Biochemist: The target is a DUF6894 domain-containing protein from Bradyrhizobium: MPLYHFDLVNTKTVADQGGAELADDIAAMDSADNIARRLLGEHPNLKNRHYSILVTNEDGDEICRLPLDIIH

The starting nanobody is: QLQLVESGGGLVQAGGSLRLSCTASGSSYYMGWFRQGPGKEREFVAVIFVKNGLTYYVDSVKGRFTISRDNAKNTLYLQMNSLKSEDTAVYYCAAFERNGYGWDYWGKGTRVTVSS

Modelled complex:
């Protein structure tokens, strides 16, 4: 299965959130959603501070940026 | 300057369908829909990541709403099916550019009213 990497980012900060072997880009987006929800549960102050979960594939290509601001 | 123009709003019965359109004057990396219901804060509805076509939805619209984009026409769509009274809102098209700090571009909105 393809390997994906997850980072918490904004314009100034990058914090590694690890990686996972996942079936496809859709599964990677679902994993990013789970990561974002866990981070907001632990650190609610991250909301509305322009943070995103950056999802990259093993070639380093950006798959998506999931903004924490849109997590309900 | 990126300009976003929404259309397609109106009055519809519960259980009905509407398709919203948003025409952009240029290209952007991410486009999405937000909405603001009466007495509520603006909330996220859906986003499409233009490069790879991935989509993400708020839980309350999953399975009922479909976001899509025609890249050749720079037009964003929101197909809304099985509409409920709680979907009543002003719907806004928005764009997120990679070199910006978030949702920097907004349309003026199109009103959707769902009656029972």
């Amino acid at each position: 299965m393809p390997l994906y990497h997850f980072d918490l980012v904004n314009t100034k900060t990058v914090a590694d959130q690890g990686g996972a072997e996942l079936a496809d880009d859709i599964a990677a987006m679902d994993s990013a959603d789970n990561i974002a929800r866990r981070l907001l549960g632990e650190h609610p102050n991250l909301k509305n501070r322009h943070y995103s979960i950056l999802v990259t594939n093993e070639d380093g290509d950006e798959i998506c940026r999931l903004p924490l601001d849109i997590i309900h | 300057q990126l300009q976003l123009v929404e259309s397609g709003g109106g009055l519809v019965q519960a259980g009905g369908s509407l398709r919203l359109s948003c025409t952009a004057s240029g290209s952007s990396y991410y486009m999405g829909w937000f909405r603001q219901g009466p007495g509520k804060e603006r909330e996220f509805v859906a986003v499409i990541f233009v490069k790879n076509g991935l989509t993400y939805y708020v839980d309350s619209v999953k399975g009922r709403f479909t976001i899509s984009r025609d890249n050749a026409k720079n037009t964003l769509y929101l197909q809304m099916n099985s509409l409920k009274s709680e979907d009543t809102a002003v719907y806004y098209c928005a764009a997120f550019e990679r070199n910006g700090y978030g949702w920097d571009y907004w349309g003026k909105g199109t009103r959707v009213t769902v009656s029972s």

Structural biologist: Every structure and binding outcome here is predicted by a model, not measured.

Biochemist: Numbering each chain sequentially, the first substitution is Y56N. Binder Tyr56 hydrogen-bonds to target Asp33 and touches Leu66, Ile70 and Ile71. Does the variant lose affinity?

Structural biologist: Yes, predicted affinity is lost, and no reliable pose emerges. Asparagine is probably too short to span both the acid and the hydrophobic patch.

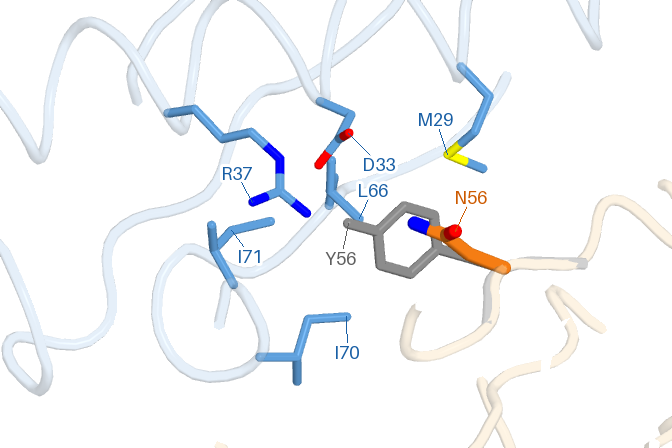
Y56N is overlaid on the earlier pose near target Asp33, Leu66 and Ile70, with the old side chain gray, the new orange and target residues blue. These views use one predicted model apiece and draw its polar contacts as dashes; the text follows the consensus of the predictions, so the two can differ.

Biochemist: Binder Phe49 rests against target Met29, Cys64 and Arg65. Does F49M raise, lower or preserve binding?

Structural biologist: It lowers predicted binding, leaving the binder's placement uncertain. A flexible chain may replace the ring's packing poorly in this design.

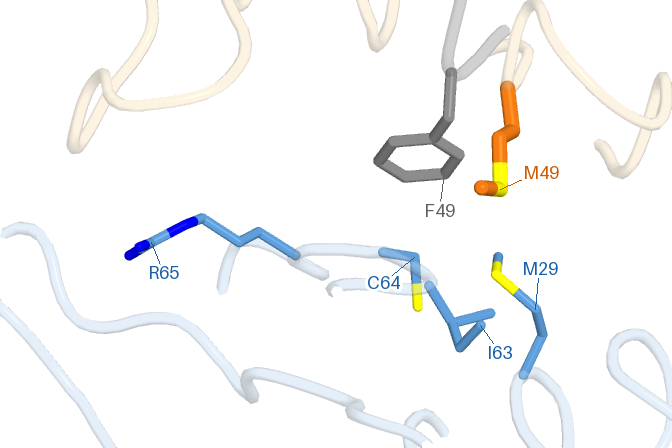
F49M is shown with target Met29, Cys64 and Arg65.

Biochemist: Binder Asn52 hydrogen-bonds to the backbone of target Ile63. Is binding worse or better with N52Y?

Structural biologist: Worse, in the prediction, with no dependable pose. The bulky ring probably cannot reproduce that short polar link.

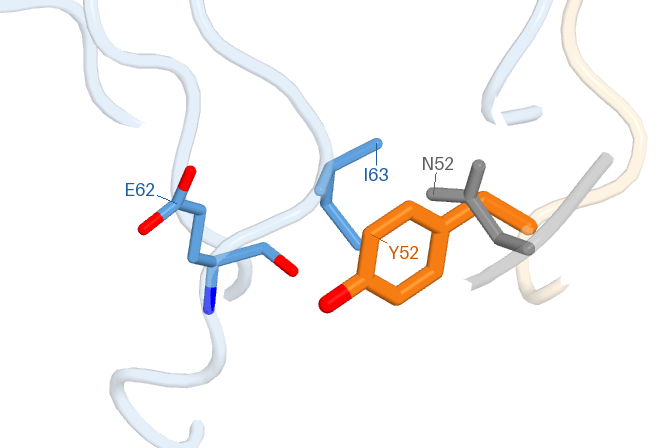
N52Y is overlaid on the earlier pose beside target Glu62 and Ile63.

Biochemist: F49I again replaces the ring lying against target Met29, Cys64 and Arg65. Should it bind worse than the running best?

Structural biologist: Yes, it is expected to bind worse, and its pose is unsettled. Hydrophobicity alone seems insufficient here.

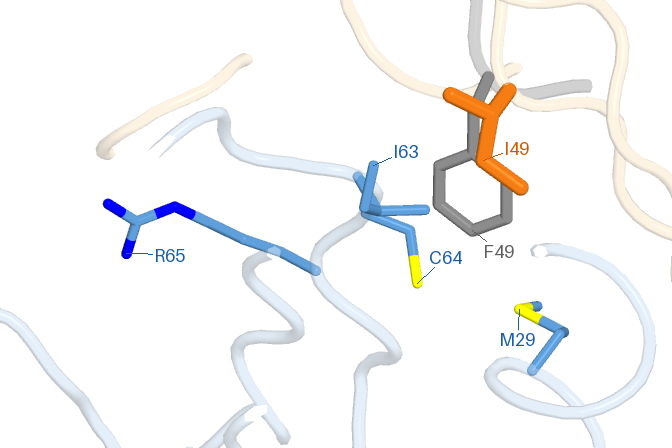
F49I appears with target Met29, Cys64 and Arg65.

Biochemist: Binder Val47 only grazes target Ile70. Does V47F make a better or a worse binder?

Structural biologist: A better one, as modelled, and it becomes the running best. Phe47 reaches target Met29, Cys64, Leu66 and Ile70, apparently covering hydrophobic surface beyond valine's reach. Binder Phe49 shifts from target Met29 and Arg65 toward Glu62 and Ile63.

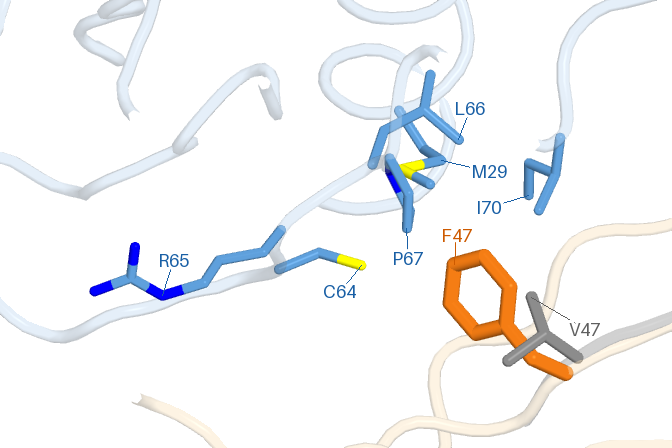
V47F is shown among target Met29, Cys64, Leu66 and Ile70.

Biochemist: Binder Tyr30 touches target Cys64 and Arg65, hydrogen-bonding to Glu62 and the Arg65 backbone. Is binding diminished with Y30K?

Structural biologist: Yes, predicted binding is greatly diminished, and no convincing pose remains. Lysine could in principle pair with target Glu62, but lost packing and a positive charge near Arg65 may outweigh that.

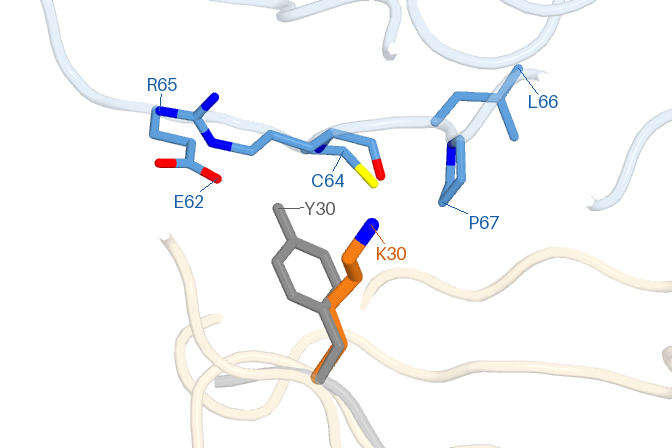
Y30K is overlaid on the earlier pose near target Glu62, Cys64 and Arg65.

Biochemist: Binder Phe96 has no consistent target contact in the running best. Does F96M lose affinity?

Structural biologist: No, it gains predicted affinity and is carried forward. Met96 only brushes target Pro67, so the contacts don't explain the gain.

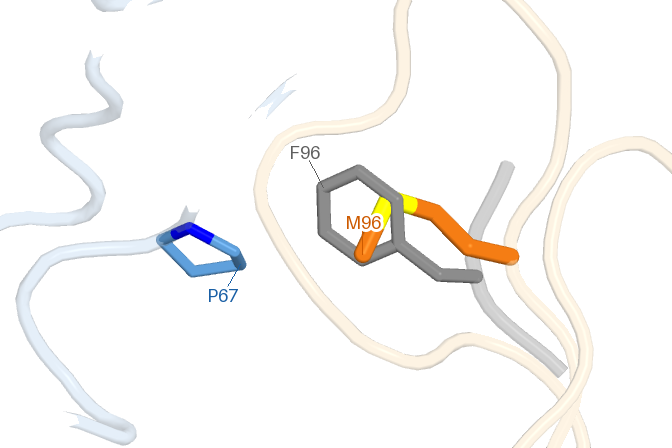
F96M appears beside target Pro67.

Biochemist: Binder Phe49 now lies against target Glu62 and Ile63. Does F49N raise, lower or preserve binding?

Structural biologist: It raises computed binding and is kept. Asn49 hydrogen-bonds to the backbone of target Ile63, although binder Phe47 loses target Met29 and binder Asp59 loses its salt bridge to target Arg37. With Phe47 supplying hydrophobic packing, position 49 may now suit a small polar residue.

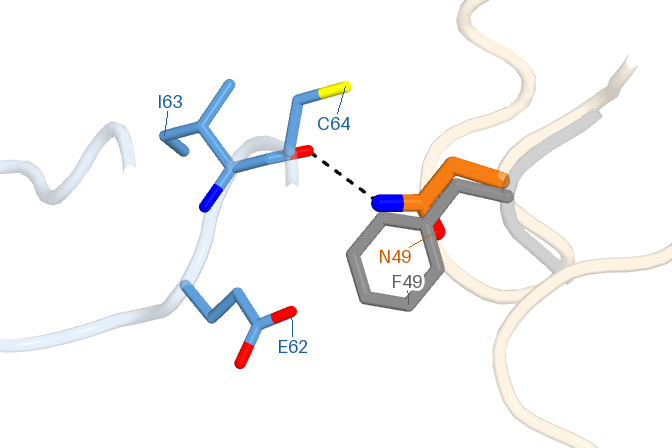
F49N is shown with target Glu62, Ile63 and Cys64.

Biochemist: Binder Tyr101 touches target Val9, Asn10 and Thr11, hydrogen-bonding to the Asn10 backbone. Is binding worse or better with Y101R?

Structural biologist: Neither; the prediction is about unchanged, so Tyr101 stays. Arg101 makes a backbone hydrogen bond to target His50, and binder Arg98 gains a salt bridge to target Glu62, perhaps offsetting the lost contacts.

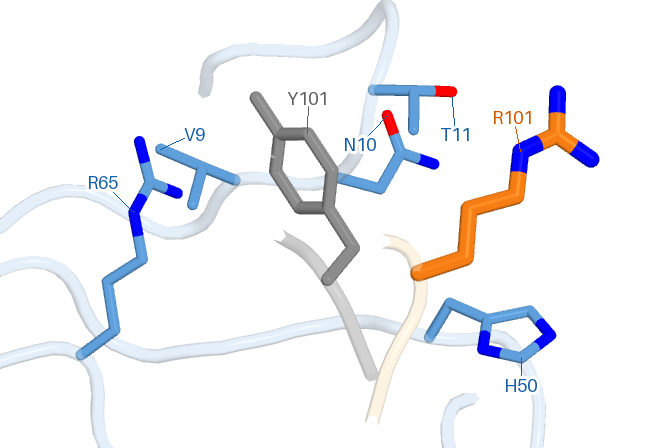
Y101R appears with target Val9, Asn10, Thr11 and His50.

Biochemist: F47V removes the ring contacting target Cys64, Leu66 and Ile70. Should this reversal bind worse than the running best?

Structural biologist: Yes, far worse in the model, which cannot place it reliably. This supports the idea that Phe47 anchors the interface.

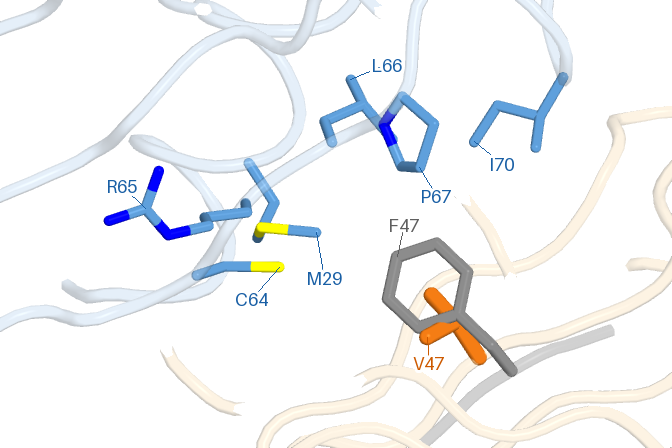
F47V is shown among target Cys64, Leu66 and Ile70.

Biochemist: Binder Asn52 still hydrogen-bonds to the target's Ile63 backbone. Does N52G make a better or a worse binder?

Structural biologist: A worse one, by prediction. Gly52 makes no lasting contact, and binder Phe47 trades target Leu66 for Met29 and Pro67. Since tyrosine also fares worse, asparagine's hydrogen bond probably helps position the binder.

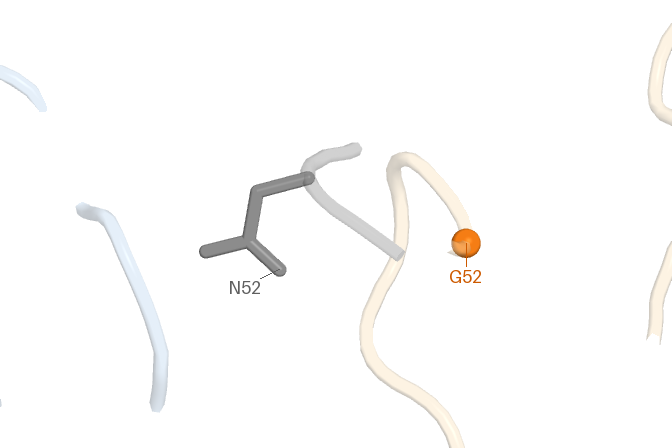
N52G is shown with the old binder overlaid on the new pose and no target residue close enough to draw.

Biochemist: Y30L removes the tyrosine that bonds to target Glu62 and the Arg65 backbone. Is binding diminished?

Structural biologist: No, predicted binding is enhanced, giving a new running best. Leu30 sits against target Pro67, while binder Tyr29 takes over both hydrogen bonds. Binder Asn49 loses its backbone bond. Unlike lysine, leucine offers uncharged packing, which may let its neighbor assume the polar role.

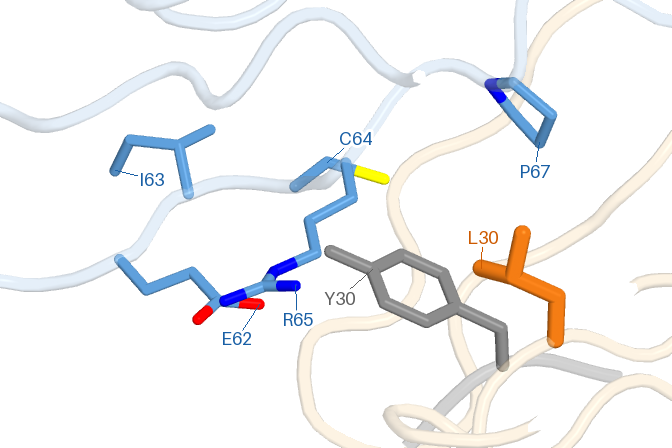
Y30L appears with target Glu62, Arg65 and Pro67.

Biochemist: Binder Leu54 leans on the target helix at Asp25, Ile26 and Met29. Does L54M lose affinity?

Structural biologist: Yes, modelled affinity falls, despite a new hydrogen bond from binder Trp103 to target Asp69. Met54 keeps target Asp25 and Met29 but loses Ile26. A branched side chain may fit this surface better.

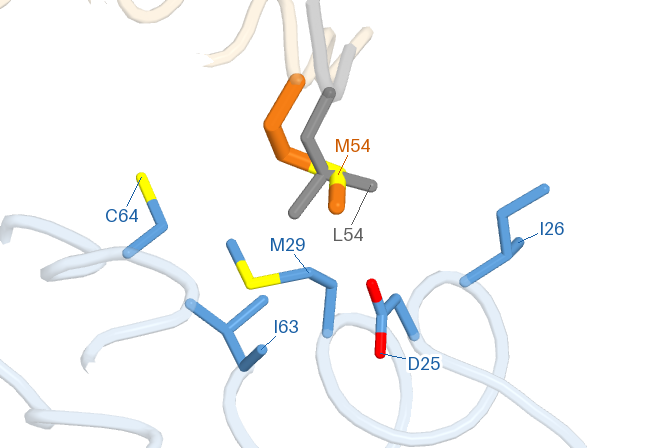
L54M is shown against target Asp25, Ile26 and Met29.

Biochemist: Binder Asn49 now just contacts target Cys64. Does N49Y raise, lower or preserve binding?

Structural biologist: It sharply lowers predicted binding. Tyr49 hydrogen-bonds to target Glu62 and touches Ile63 and Cys64, but binder Phe47 loses Cys64, and binder Tyr29 loses its bond to the target's Arg65 backbone. A large ring here may displace more valuable contacts.

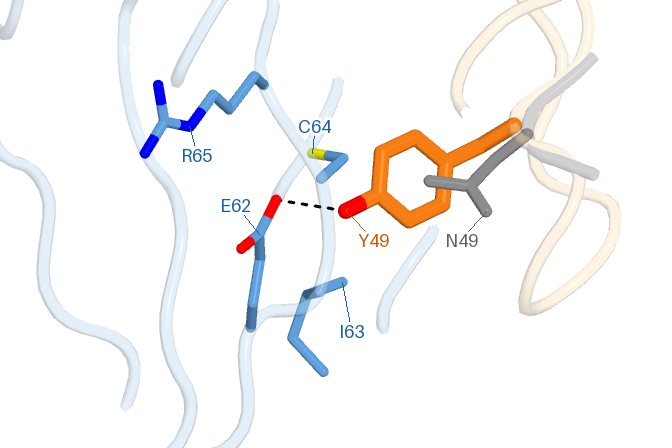
N49Y appears with target Glu62, Ile63, Cys64 and Arg65.

Biochemist: L54I changes the leucine on target Asp25, Ile26 and Met29. Is binding worse or better?

Structural biologist: Neither; computed binding is comparable, and Leu54 stays. Ile54 exchanges target Ile26 for Ile63, consistent with either branched residue fitting.

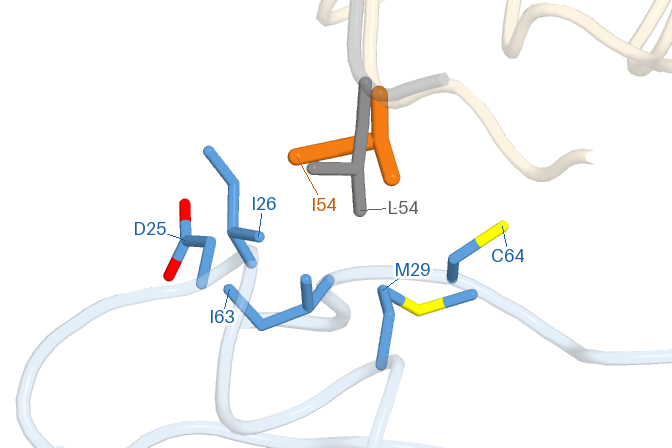
L54I is shown with target Asp25, Ile26, Met29 and Ile63.

Biochemist: Binder Tyr29 lies against target Arg65, hydrogen-bonding to its backbone and to Glu62. Should Y29G bind worse than the running best?

Structural biologist: No, it is expected to bind about the same, and Tyr29 stays. Gly29 has no stable contact, and binder Arg98 loses its salt bridge to target Glu62. Gains elsewhere may compensate: binder Asp59 pairs with target Arg37, and binder Tyr56 reaches target Ile71.

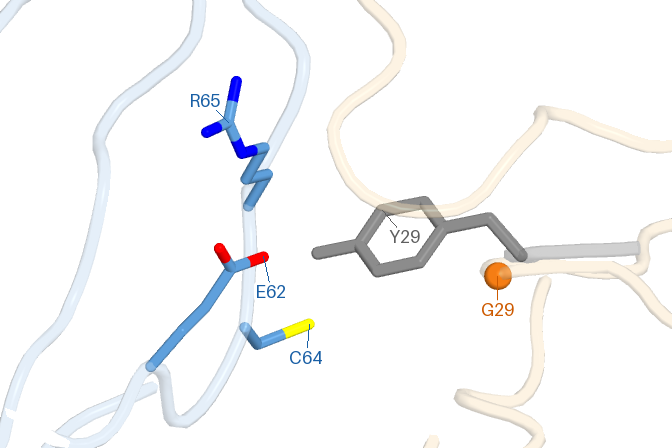
Y29G appears with target Glu62, Cys64 and Arg65.

Biochemist: Which design is best overall?

Structural biologist: Y30L/V47F/F49N/F96M, which has a confidently modelled interface and is predicted to bind far better than the start: QLQLVESGGGLVQAGGSLRLSCTASGSSYLMGWFRQGPGKEREFVAFINVKNGLTYYVDSVKGRFTISRDNAKNTLYLQMNSLKSEDTAVYYCAAMERNGYGWDYWGKGTRVTVSS

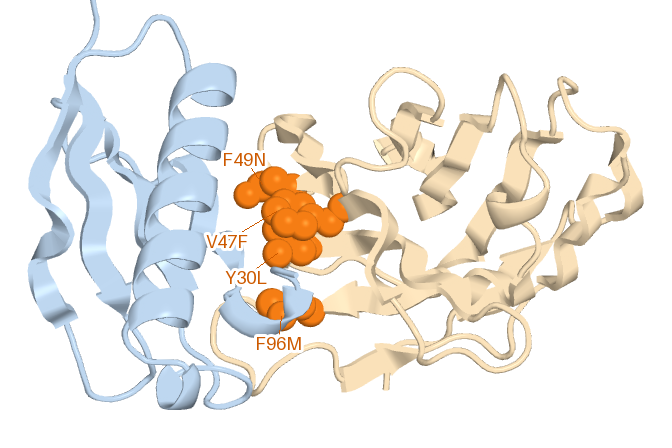
The final complex shows the target in pale blue, the binder in pale orange and the substituted side chains as orange spheres.

Biochemist: What does this target want from a binder?

Structural biologist: The predictions favor two aromatic anchors on the binder: Phe47 against target Cys64, Leu66 and Ile70, and Tyr56 linking that patch to target Asp33. They also favor binder Asn52 for bonding to the target's Ile63 backbone, leucine or isoleucine at 54 against the helix, and leucine at 30 beside target Pro67. With Phe47 present, asparagine is preferred at 49. Methionine is favored at 96 for unclear reasons, while binder positions 29 and 101 each tolerate the one substitution tried.

The predictions argue against shrinking either anchor, replacing Asn52, or placing lysine at 30, tyrosine at 49 or methionine at 54. Methionine and isoleucine at 49 are also disfavored, at least in the starting design.